Target, a bacterial thioesterase: MFTQTMIAGWGDMDFNSHMRNTAYLDKSADSRMLFFAAHGFSAQEFARRRIGPVVRKDEVDYFREVNLLETIEVGLSLAGLSEDGSRFRLCNEFTRADGKPSARVISTGGWLDLAARKLIVPPEALLAAMRLLPRTDDFVALPSSV

Starting antibody Fv, numbered sequentially along each chain: VH: QVQLQESGPGLVKPSETLSLTCTVSGFSIVYAAWHWVRQAPGKGLEWLGVIDYQGETLYNTPFTSRLTISVDTSKNQFSLKLSSVTAADTAVYYCARYEEFAFNHWGQGTLVTVSS VL: EIVLTQSPDFQSVTPKEKVTITCRASQSVDDVLHWYQQKPDQSPKLLIKHASELESGIPSRFSGSGSGTDFTLTINSLEAEDAATYYCQQLKSTPYTFGQGTKLEIK

Folding the sequences together gives this model.
């Protein structure tokens, strides 16, 4: 499982000092970008190639609250992929220090050529990296978006 | 293999700043939370604080005014500075990785003595 | 702050005996309680996480139980290499705390 540890900081809180809904999306984006960076696709490399991931839909299930300054584990897995990699579904699972789930985020998206403003097939190395992710039990093969 | 190694001066004068670095090898620092723990001679373990990949920190209450923990992701290191030290700060200092819900890797520890 | 009180502070034990160490929390930590072993002049080593989950590579003679406020570490059939100080730790809430330690020596 590709995972990382995060602290629920002051900037992540709602008025009641619980991690706000949008913080889960922000941390999911961090998880993805760190995974891509670990496989040679840092933010700088994306900028150099003028490409980037684009998310079209986020689906979130909320199970348990995360309190201020609580440590959480953020997992990343593959919930769907097209054969050419042009469309993906990425799953982030948020787990509290007690091992109990906090939320599950499914992000559906693809790859954008930022210069042409056009959806593309990702570089072969990036597709290969995506295929290294563990698959969710509900993994689905996706149609190409190009 | 994941390895953590503390480094820094073993002797620090009273009122000065204790400065230590933990170098992490075999694991990227951005995927875990990183802790400092100390143990005075013949005493138990005392948690000092934690830092994550974004630089978010938490310090144990007695240390909030004196302790700074920082991370340098380009060097795969995190650091501790403890200002205005006294003899009470003499201890073995450990760095530790929080990953998979517990402190699953520790450095070997470094003794820092506060003495004139 | 959550105070963890271990019992006993010290125990001299004979090889092959069953050893029980307790840890009592001043308030509930659910099962977010971990056990560490520290041999002389060494760093702590994780034994058990979440009260009862044996860490990979730890001998099966070690076990843990409990939840809430009362926890037990058990060494079933003690070996000479188990002479060490044992600490419980809670990670339920900050500041994170350790028990005062239990030192086991071999007779």
């Amino acid at each position: 499982m590709f995972t990382q540890t995060m602290i629920a900081g002051w900037g992540d809180m709602d008025f009641n000092s619980h991690m706000r809904n949008t913080a889960y999306l922000d941390k999911s984006a961090d998880s993805r970008m760190l995974f891509f960076a670990a496989h040679g696709f840092s933010a700088q490399e994306f900028a150099r190639r003028r490409i980037g991931p684009v998310v079209r839909k986020d689906e979130v299930d909320y199970f348990r609250e995360v309190n201020l300054l609580e440590t959480i584990e953020v997992g990343l897995s593959l919930a769907g992929l097209s054969e050419d990699g042009s469309r993906f579904r990425l799953c982030n699972e948020f787990t509290r220090a007690d091992g109990k789930p906090s939320a599950r985020v499914i992000s559906t998206g693809g790859w954008l050529d930022l210069a042409a403003r056009k959806l593309i097939v990702p570089p072969e190395a990036l597709l290969a990296a995506m295929r290294l992710l563990p698959r969710t039990d509900d993994f689905v093969a996706l149609p190409s978006s190009v | 293999q994941v390895q953590l190694q503390e480094s820094g001066p073993g002797l620090v004068k009273p009122s000065e700043t204790l400065s230590l670095t933990c170098t992490v090898s075999g694991f990227s620092i951005v995927y875990a939370a990183w802790h400092w723990v100390r143990q005075a001679p013949g005493k138990g373990l005392e948690w000092l604080g934690v830092i994550d990949y974004q630089g978010e920190t938490l310090y144990n209450t007695p240390f909030t005014s004196r302790l700074t923990i920082s991370v340098d992701t380009s060097k795969n290191q995190f650091s501790l500075k403890l200002s205005s030290v006294t003899a009470a700060d003499t201890a073995v200092y450990y760095c530790a990785r929080y990953e998979e819900f517990a402190f699953n890797h520790w450095g070997q520890g470094t003794l820092v003595t506060v003495s004139s | 702050e959550i105070v963890l009180t271990q019992s006993p502070d010290f125990q001299s034990v004979t090889p092959k005996e069953k050893v029980t160490i307790t840890c009592r929390a001043s308030q509930s930590v659910d099962d977010v309680l971990h056990w560490y072993q520290q041999k002389p002049d060494q760093s702590p080593k994780l034994l058990i996480k979440h009260a009862s989950e044996l860490e990979s590579g730890i001998p099966s003679r070690f076990s843990g139980s409990g939840s809430g406020t009362d926890f037990t570490l058990t060494i079933n059939s003690l070996e000479a290499e188990d002479a060490a100080t044992y600490y419980c730790q809670q990670l339920k809430s900050t500041p994170y705390t350790f028990g005062q330690g239990t030192k086991l020596e071999i007779k």

All structures and outcomes here are predicted by computation, and none has been checked by experiment.

## Candidate 1

The starting design has no reliable placement on the target, so its residues have no assignable contacts. What happens if heavy E56I trades an acid in CDR-H2 for a branched hydrocarbon?

Prediction: The replacement is damaging. The pose stays uncertain, leaving no contacts to explain why, and the starting design remains the incumbent, the best so far.

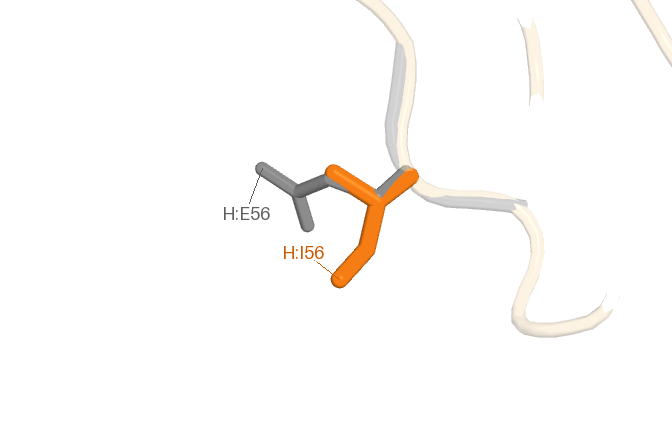
Heavy E56I, with the old binder overlaid on the new pose, the old side chain gray and the new orange; target residues, blue in close-ups, are too distant to appear. The close-ups each come from a single predicted structure, whose polar contacts are dashed; the discussion ignores those that don't recur across predictions.

## Candidate 2

Heavy Y31 lies in CDR-H1, with no known partner. How does heavy Y31P fare?

Prediction: Proline is damaging, and the antibody still lacks a settled pose. Losing the aromatic ring or the backbone NH could matter, though neither explanation is established.

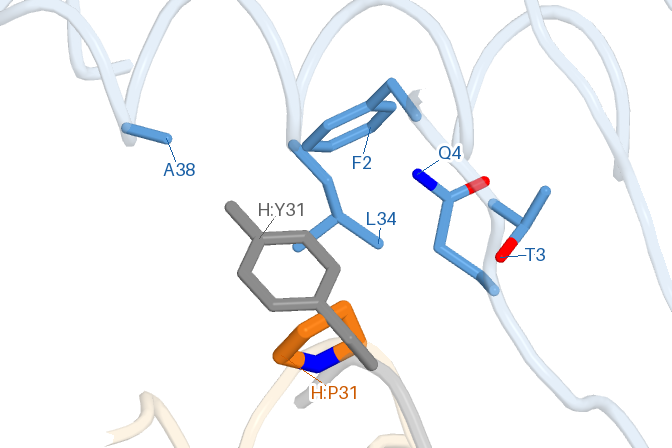
Heavy Y31P beside target F2, T3, Q4, L34 and A38.

## Candidate 3

What if two tyrosines without assigned contacts change together, through heavy Y31E in CDR-H1 and heavy Y53L in CDR-H2?

Prediction: Together they are damaging. No dependable pose emerges, and the cost cannot be divided between the added charge and the two lost rings.

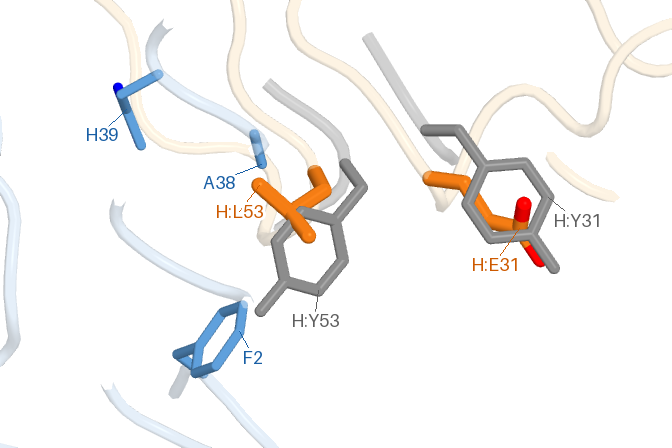
Heavy Y31E and Y53L with target F2, A38 and H39, the old binder overlaid on the new pose.

## Candidate 4

Heavy Y53I makes a CDR-H2 side chain aliphatic, while heavy F101H puts a more polar ring in CDR-H3. With neither original residue placed on the target, what should we expect?

Prediction: This pair is damaging. The complex remains ill defined, so contacts offer no reason.

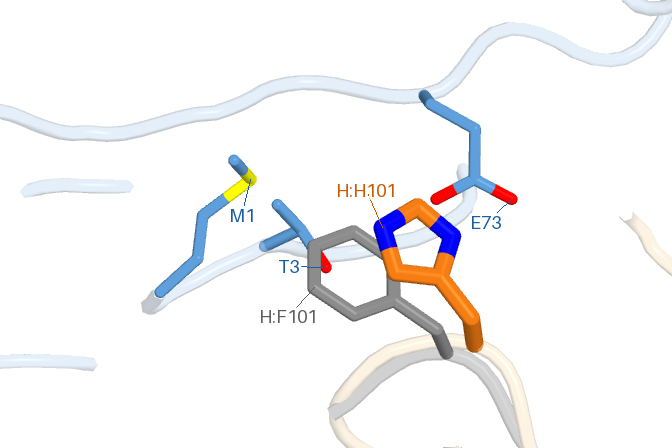
Heavy F101H with target M1, T3 and E73, the old binder overlaid on the new pose.

## Candidate 5

Light S93, in CDR-L3, has no identified partner. What does the long, positive side chain of light S93K do?

Prediction: Lysine is tolerated, with essentially no change. The pose is still unresolved, and the incumbent keeps its serine.

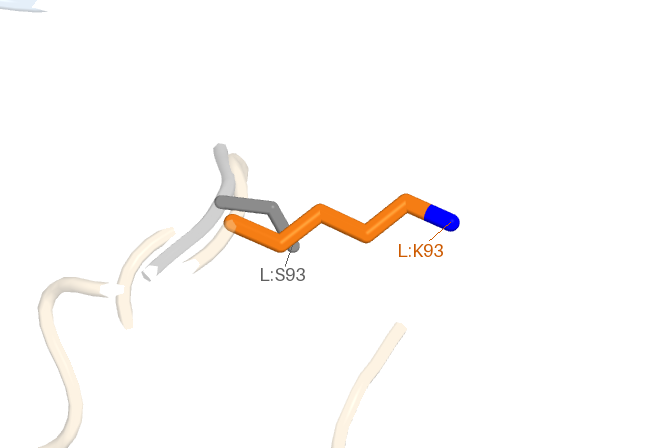
Light S93K, with no target residue near enough to be shown.

## Candidate 6

How does heavy F101H fare alone, with heavy Y53 intact and the phenylalanine's contacts still unknown?

Prediction: On its own it is damaging. There is no trustworthy pose to inspect, but histidine may be too polar for this position.

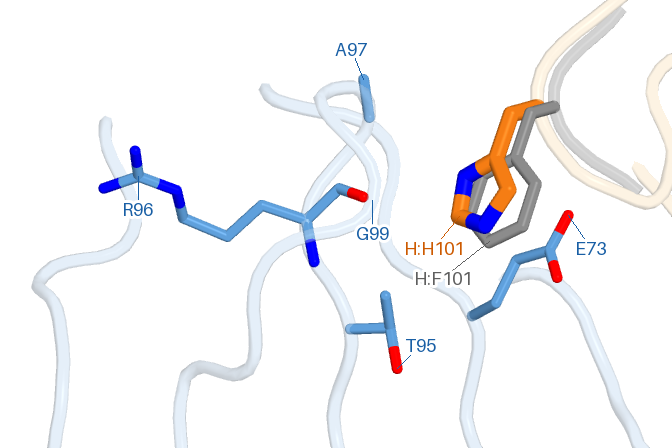
Heavy F101H near target E73, T95, R96, A97 and G99.

## Candidate 7

Heavy F101L keeps the same unplaced side chain hydrophobic but removes its ring. What follows?

Prediction: Leucine is damaging too, and the placement stays doubtful. Since neither a polar ring nor an aliphatic group serves as well, the position may favor a side chain that is both aromatic and nonpolar.

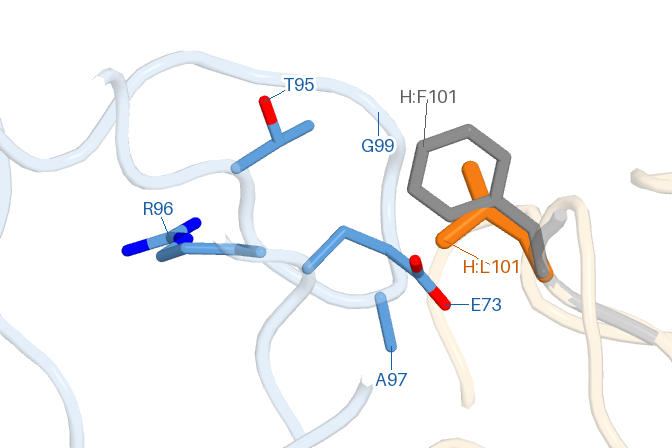
Heavy F101L near target E73, T95, R96, A97 and G99.

## Candidate 8

Light D31 is an acid in CDR-L1, also without assigned contacts. What comes of making it neutral with light D31T?

Prediction: The replacement is advantageous, and this candidate becomes the incumbent. A pose can now be described, although light T31 makes no lasting contact in it. Target D98 is nearby, so removing a negative charge may ease repulsion.

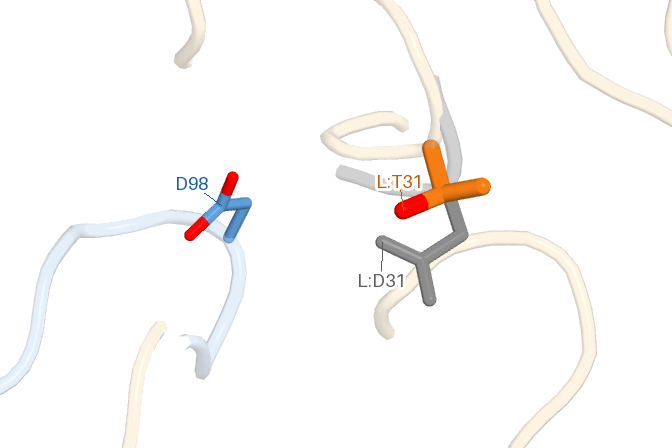
Light D31T with target D98.

## Candidate 9

In the incumbent, heavy A33 of CDR-H1 rests against target T5, a strand residue. What does the larger, hydroxyl-bearing side chain of heavy A33T bring?

Prediction: Threonine is tolerated, leaving the design about level, and is not carried forward. It touches only target T5, as alanine does, so the extra bulk apparently buys little.

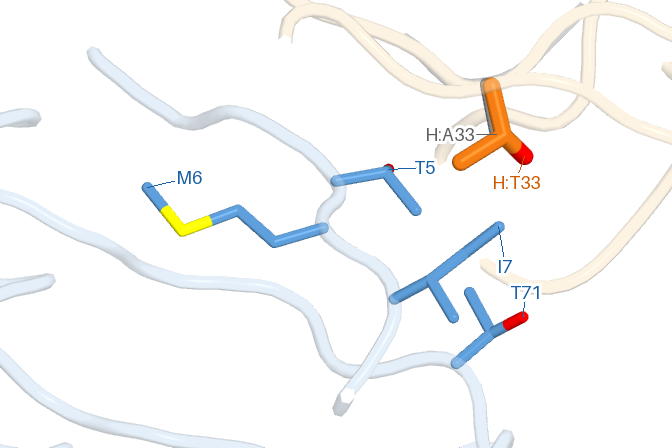
Heavy A33T beside target T5, M6, I7 and T71.

## Candidate 10

Heavy A33 touches target T5, and the backbone of heavy E100 in CDR-H3 hydrogen-bonds to target E73. What happens with heavy A33V and the charge reversal heavy E100R together?

Prediction: The combination is strongly advantageous, and both replacements enter the incumbent. Heavy V33 lies against target T5, M6 and I7, while heavy R100 has no persistent partner. Heavy Y53 loses its packing with target M6 and D30, as does heavy F101 with target E73.

Valine resembles threonine in shape but has a methyl in place of the hydroxyl, which may suit this partly hydrophobic strand. Arginine might also help by replacing an acid near target E73. Neither change is tried alone, so neither can claim the gain.

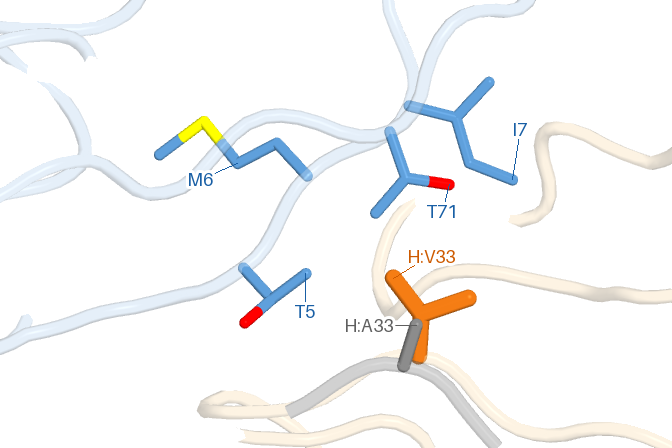
Heavy A33V beside target T5, M6, I7 and T71.

## Candidate 11

Heavy A32 only grazes target T5, while heavy V33 covers target T5, M6 and I7. How does CDR-H1 respond to two large rings, heavy A32Y and V33Y?

Prediction: The pair is severely damaging, and the antibody no longer has a credible pose. Crowding against the strand is a plausible cause, though either tyrosine could be responsible.

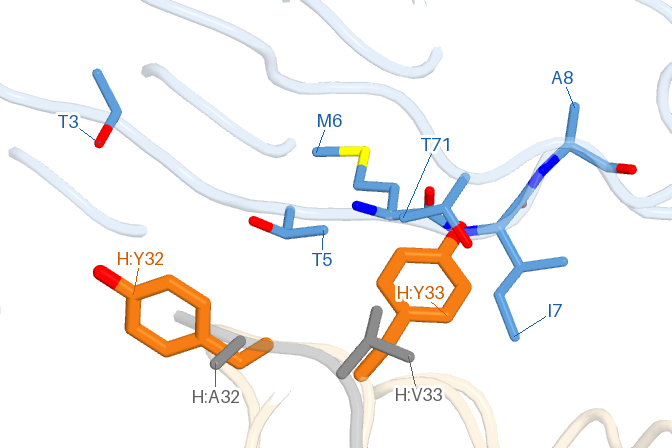
Heavy A32Y and V33Y, overlaid on the earlier design's pose, with target T3, T5, M6, I7, A8 and T71.

## Candidate 12

Light Y96 in CDR-L3 makes only glancing contact with target L69 and T71. What is the effect of light Y96L?

Prediction: Leucine is severely damaging. It holds no stable contact with the target, while heavy F101 gains packing against target E73. These small shifts do not explain so large a loss. Perhaps the tyrosine supports neighboring loops where the heavy and light chains meet.

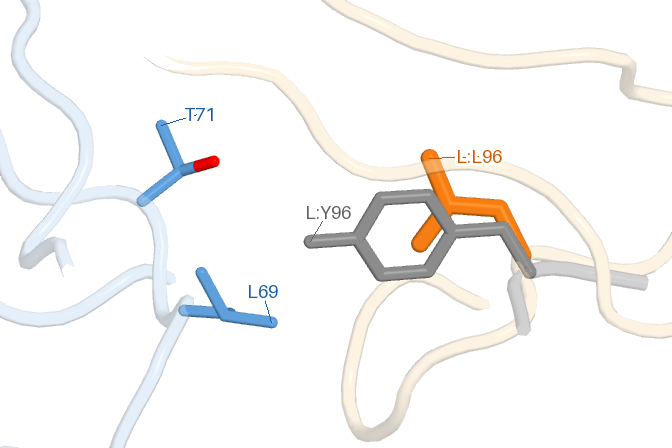
Light Y96L with target L69 and T71.

## Candidate 13

Heavy Y31 leans on target F2, pairs backbone to backbone with target T5, and hydrogen-bonds to the backbone of target L34. Heavy E56 touches target I7 and G9. What do heavy Y31I and E56Y do together?

Prediction: They are severely damaging. Heavy I31 keeps the target F2 and T5 contacts and adds Q4, but loses the bond to L34. Heavy Y56 touches the same residues as the glutamate.

Elsewhere, heavy R100 and F101 gain contacts with target E73, heavy Q54 loses its hydrogen bond to target D30, and light D30 no longer sits close to the like charge of target D98. The lost hydrogen bonds may outweigh the gains, but neither replacement is isolated.

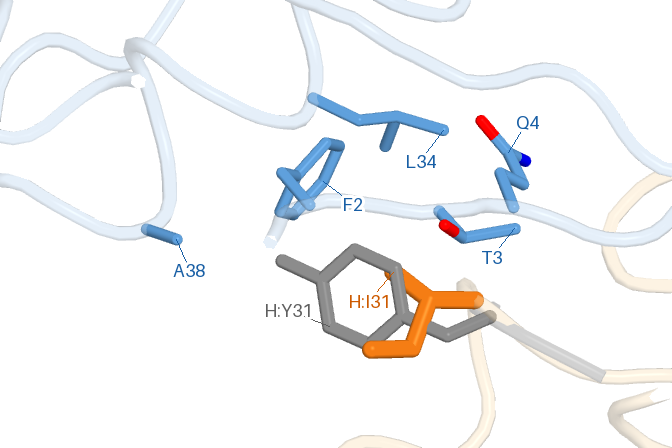
Heavy Y31I beside target F2, T3, Q4, L34 and A38.

## Candidate 14

Heavy E56 still sits against target I7 and G9. How does heavy E56I fare in the present incumbent?

Prediction: Here it is advantageous and is carried forward. Heavy I56 touches only target I7. Heavy Y31 gains packing with target L34, heavy Y53 shifts from target L34 to M6, and heavy Q54 exchanges its hydrogen bond to target D30 for one to the backbone of target I7. Light V32 loses touch with target A97.

A hydrocarbon plausibly suits target I7 better than an acid does. Yet the same replacement is damaging in the starting design, which suggests that it helps only once other changes have positioned the loop.

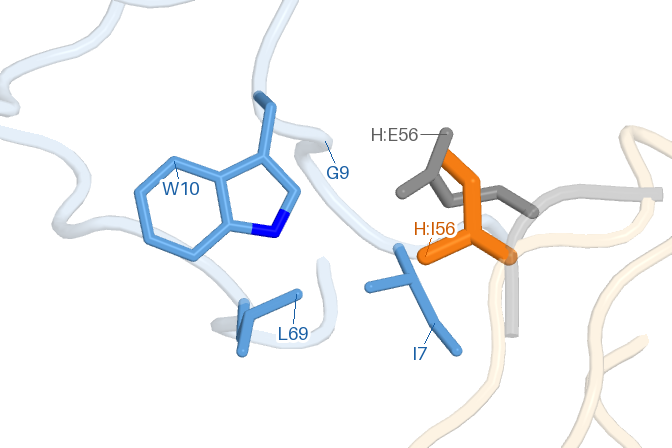
Heavy E56I with target I7, G9, W10 and L69.

## Candidate 15

Heavy Y98 in CDR-H3 spans the target strand residues T5 and T71. What happens when heavy Y98V shortens it?

Prediction: The effect is severely damaging. Valine maintains no target contact, probably because it lacks the ring's reach. Heavy Y53 moves from target Q4 to D30 and heavy F101 picks up target T71, while heavy Q54 loses its hydrogen bonds to target I7 and K27. The tyrosine thus seems to help position the wider interface.

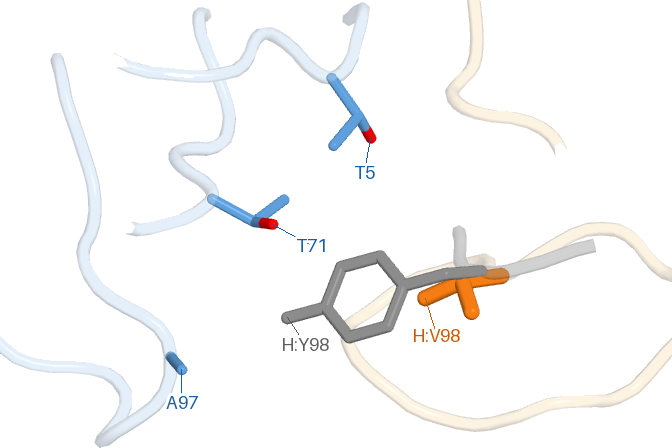
Heavy Y98V with target T5, T71 and A97.

## Candidate 16

Heavy Y31 nestles against target F2, Q4 and L34 and shares a backbone hydrogen bond with target T5. Heavy Q54 in CDR-H2 hydrogen-bonds to target K27 and the backbone of target I7. What results from heavy Y31Q with heavy Q54I?

Prediction: This candidate is damaging, and the incumbent stands. Heavy Q31 retains target F2 and T5 and bonds to the backbone of T3, but gives up Q4 and L34. Heavy I54 finds no consistent partner, and heavy Y53 leaves target Q4 for D30 and L34. Reduced packing at one site and lost hydrogen bonds at the other could each contribute.

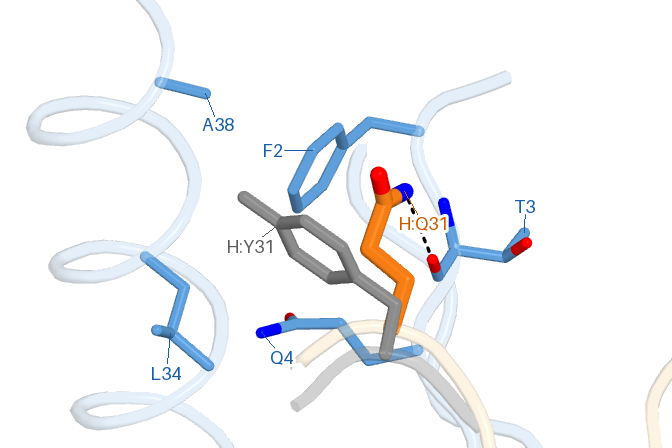
Heavy Y31Q beside target F2, T3, Q4, L34 and A38.

## What the predictions favor

The best design is candidate 14, which carries heavy A33V, E56I and E100R with light D31T. It is predicted to be far better than the start, and its interface is modelled with confidence.

Its sequence: VH: QVQLQESGPGLVKPSETLSLTCTVSGFSIVYAVWHWVRQAPGKGLEWLGVIDYQGITLYNTPFTSRLTISVDTSKNQFSLKLSSVTAADTAVYYCARYERFAFNHWGQGTLVTVSS VL: EIVLTQSPDFQSVTPKEKVTITCRASQSVDTVLHWYQQKPDQSPKLLIKHASELESGIPSRFSGSGSGTDFTLTINSLEAEDAATYYCQQLKSTPYTFGQGTKLEIK

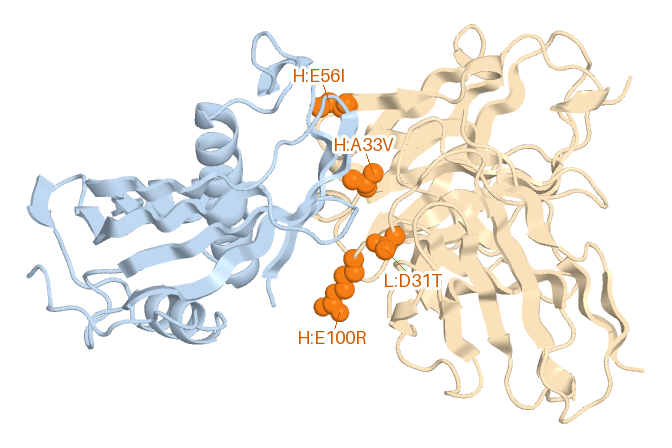
The final complex, with the target pale blue, the binder pale orange and side chains that differ from the start as orange spheres.

The predictions favor a binder whose heavy chain grips the target strand from F2 to I7. Heavy Y31 supplies a ring against target F2, Q4 and L34, plus a backbone bond to T5. Aliphatic side chains at heavy V33, V50 and I56 gather around target I7, while polar heavy D52 and Q54 hydrogen-bond to its backbone.

Beside that strand, large aromatics are preferred: heavy Y98 over target T5 and T71, heavy F101 against target T95, A97 and G99, and light Y96 despite its slight contact. Light V32 and H50 meet the target loop at D98, where neutral threonine at light position 31 does better than aspartate.

The predictions argue against replacing those aromatics or heavy Y31, and against putting large rings at heavy positions 32 and 33 together. More tentatively, they favor keeping the binder's acids away from target I7, E73 and D98.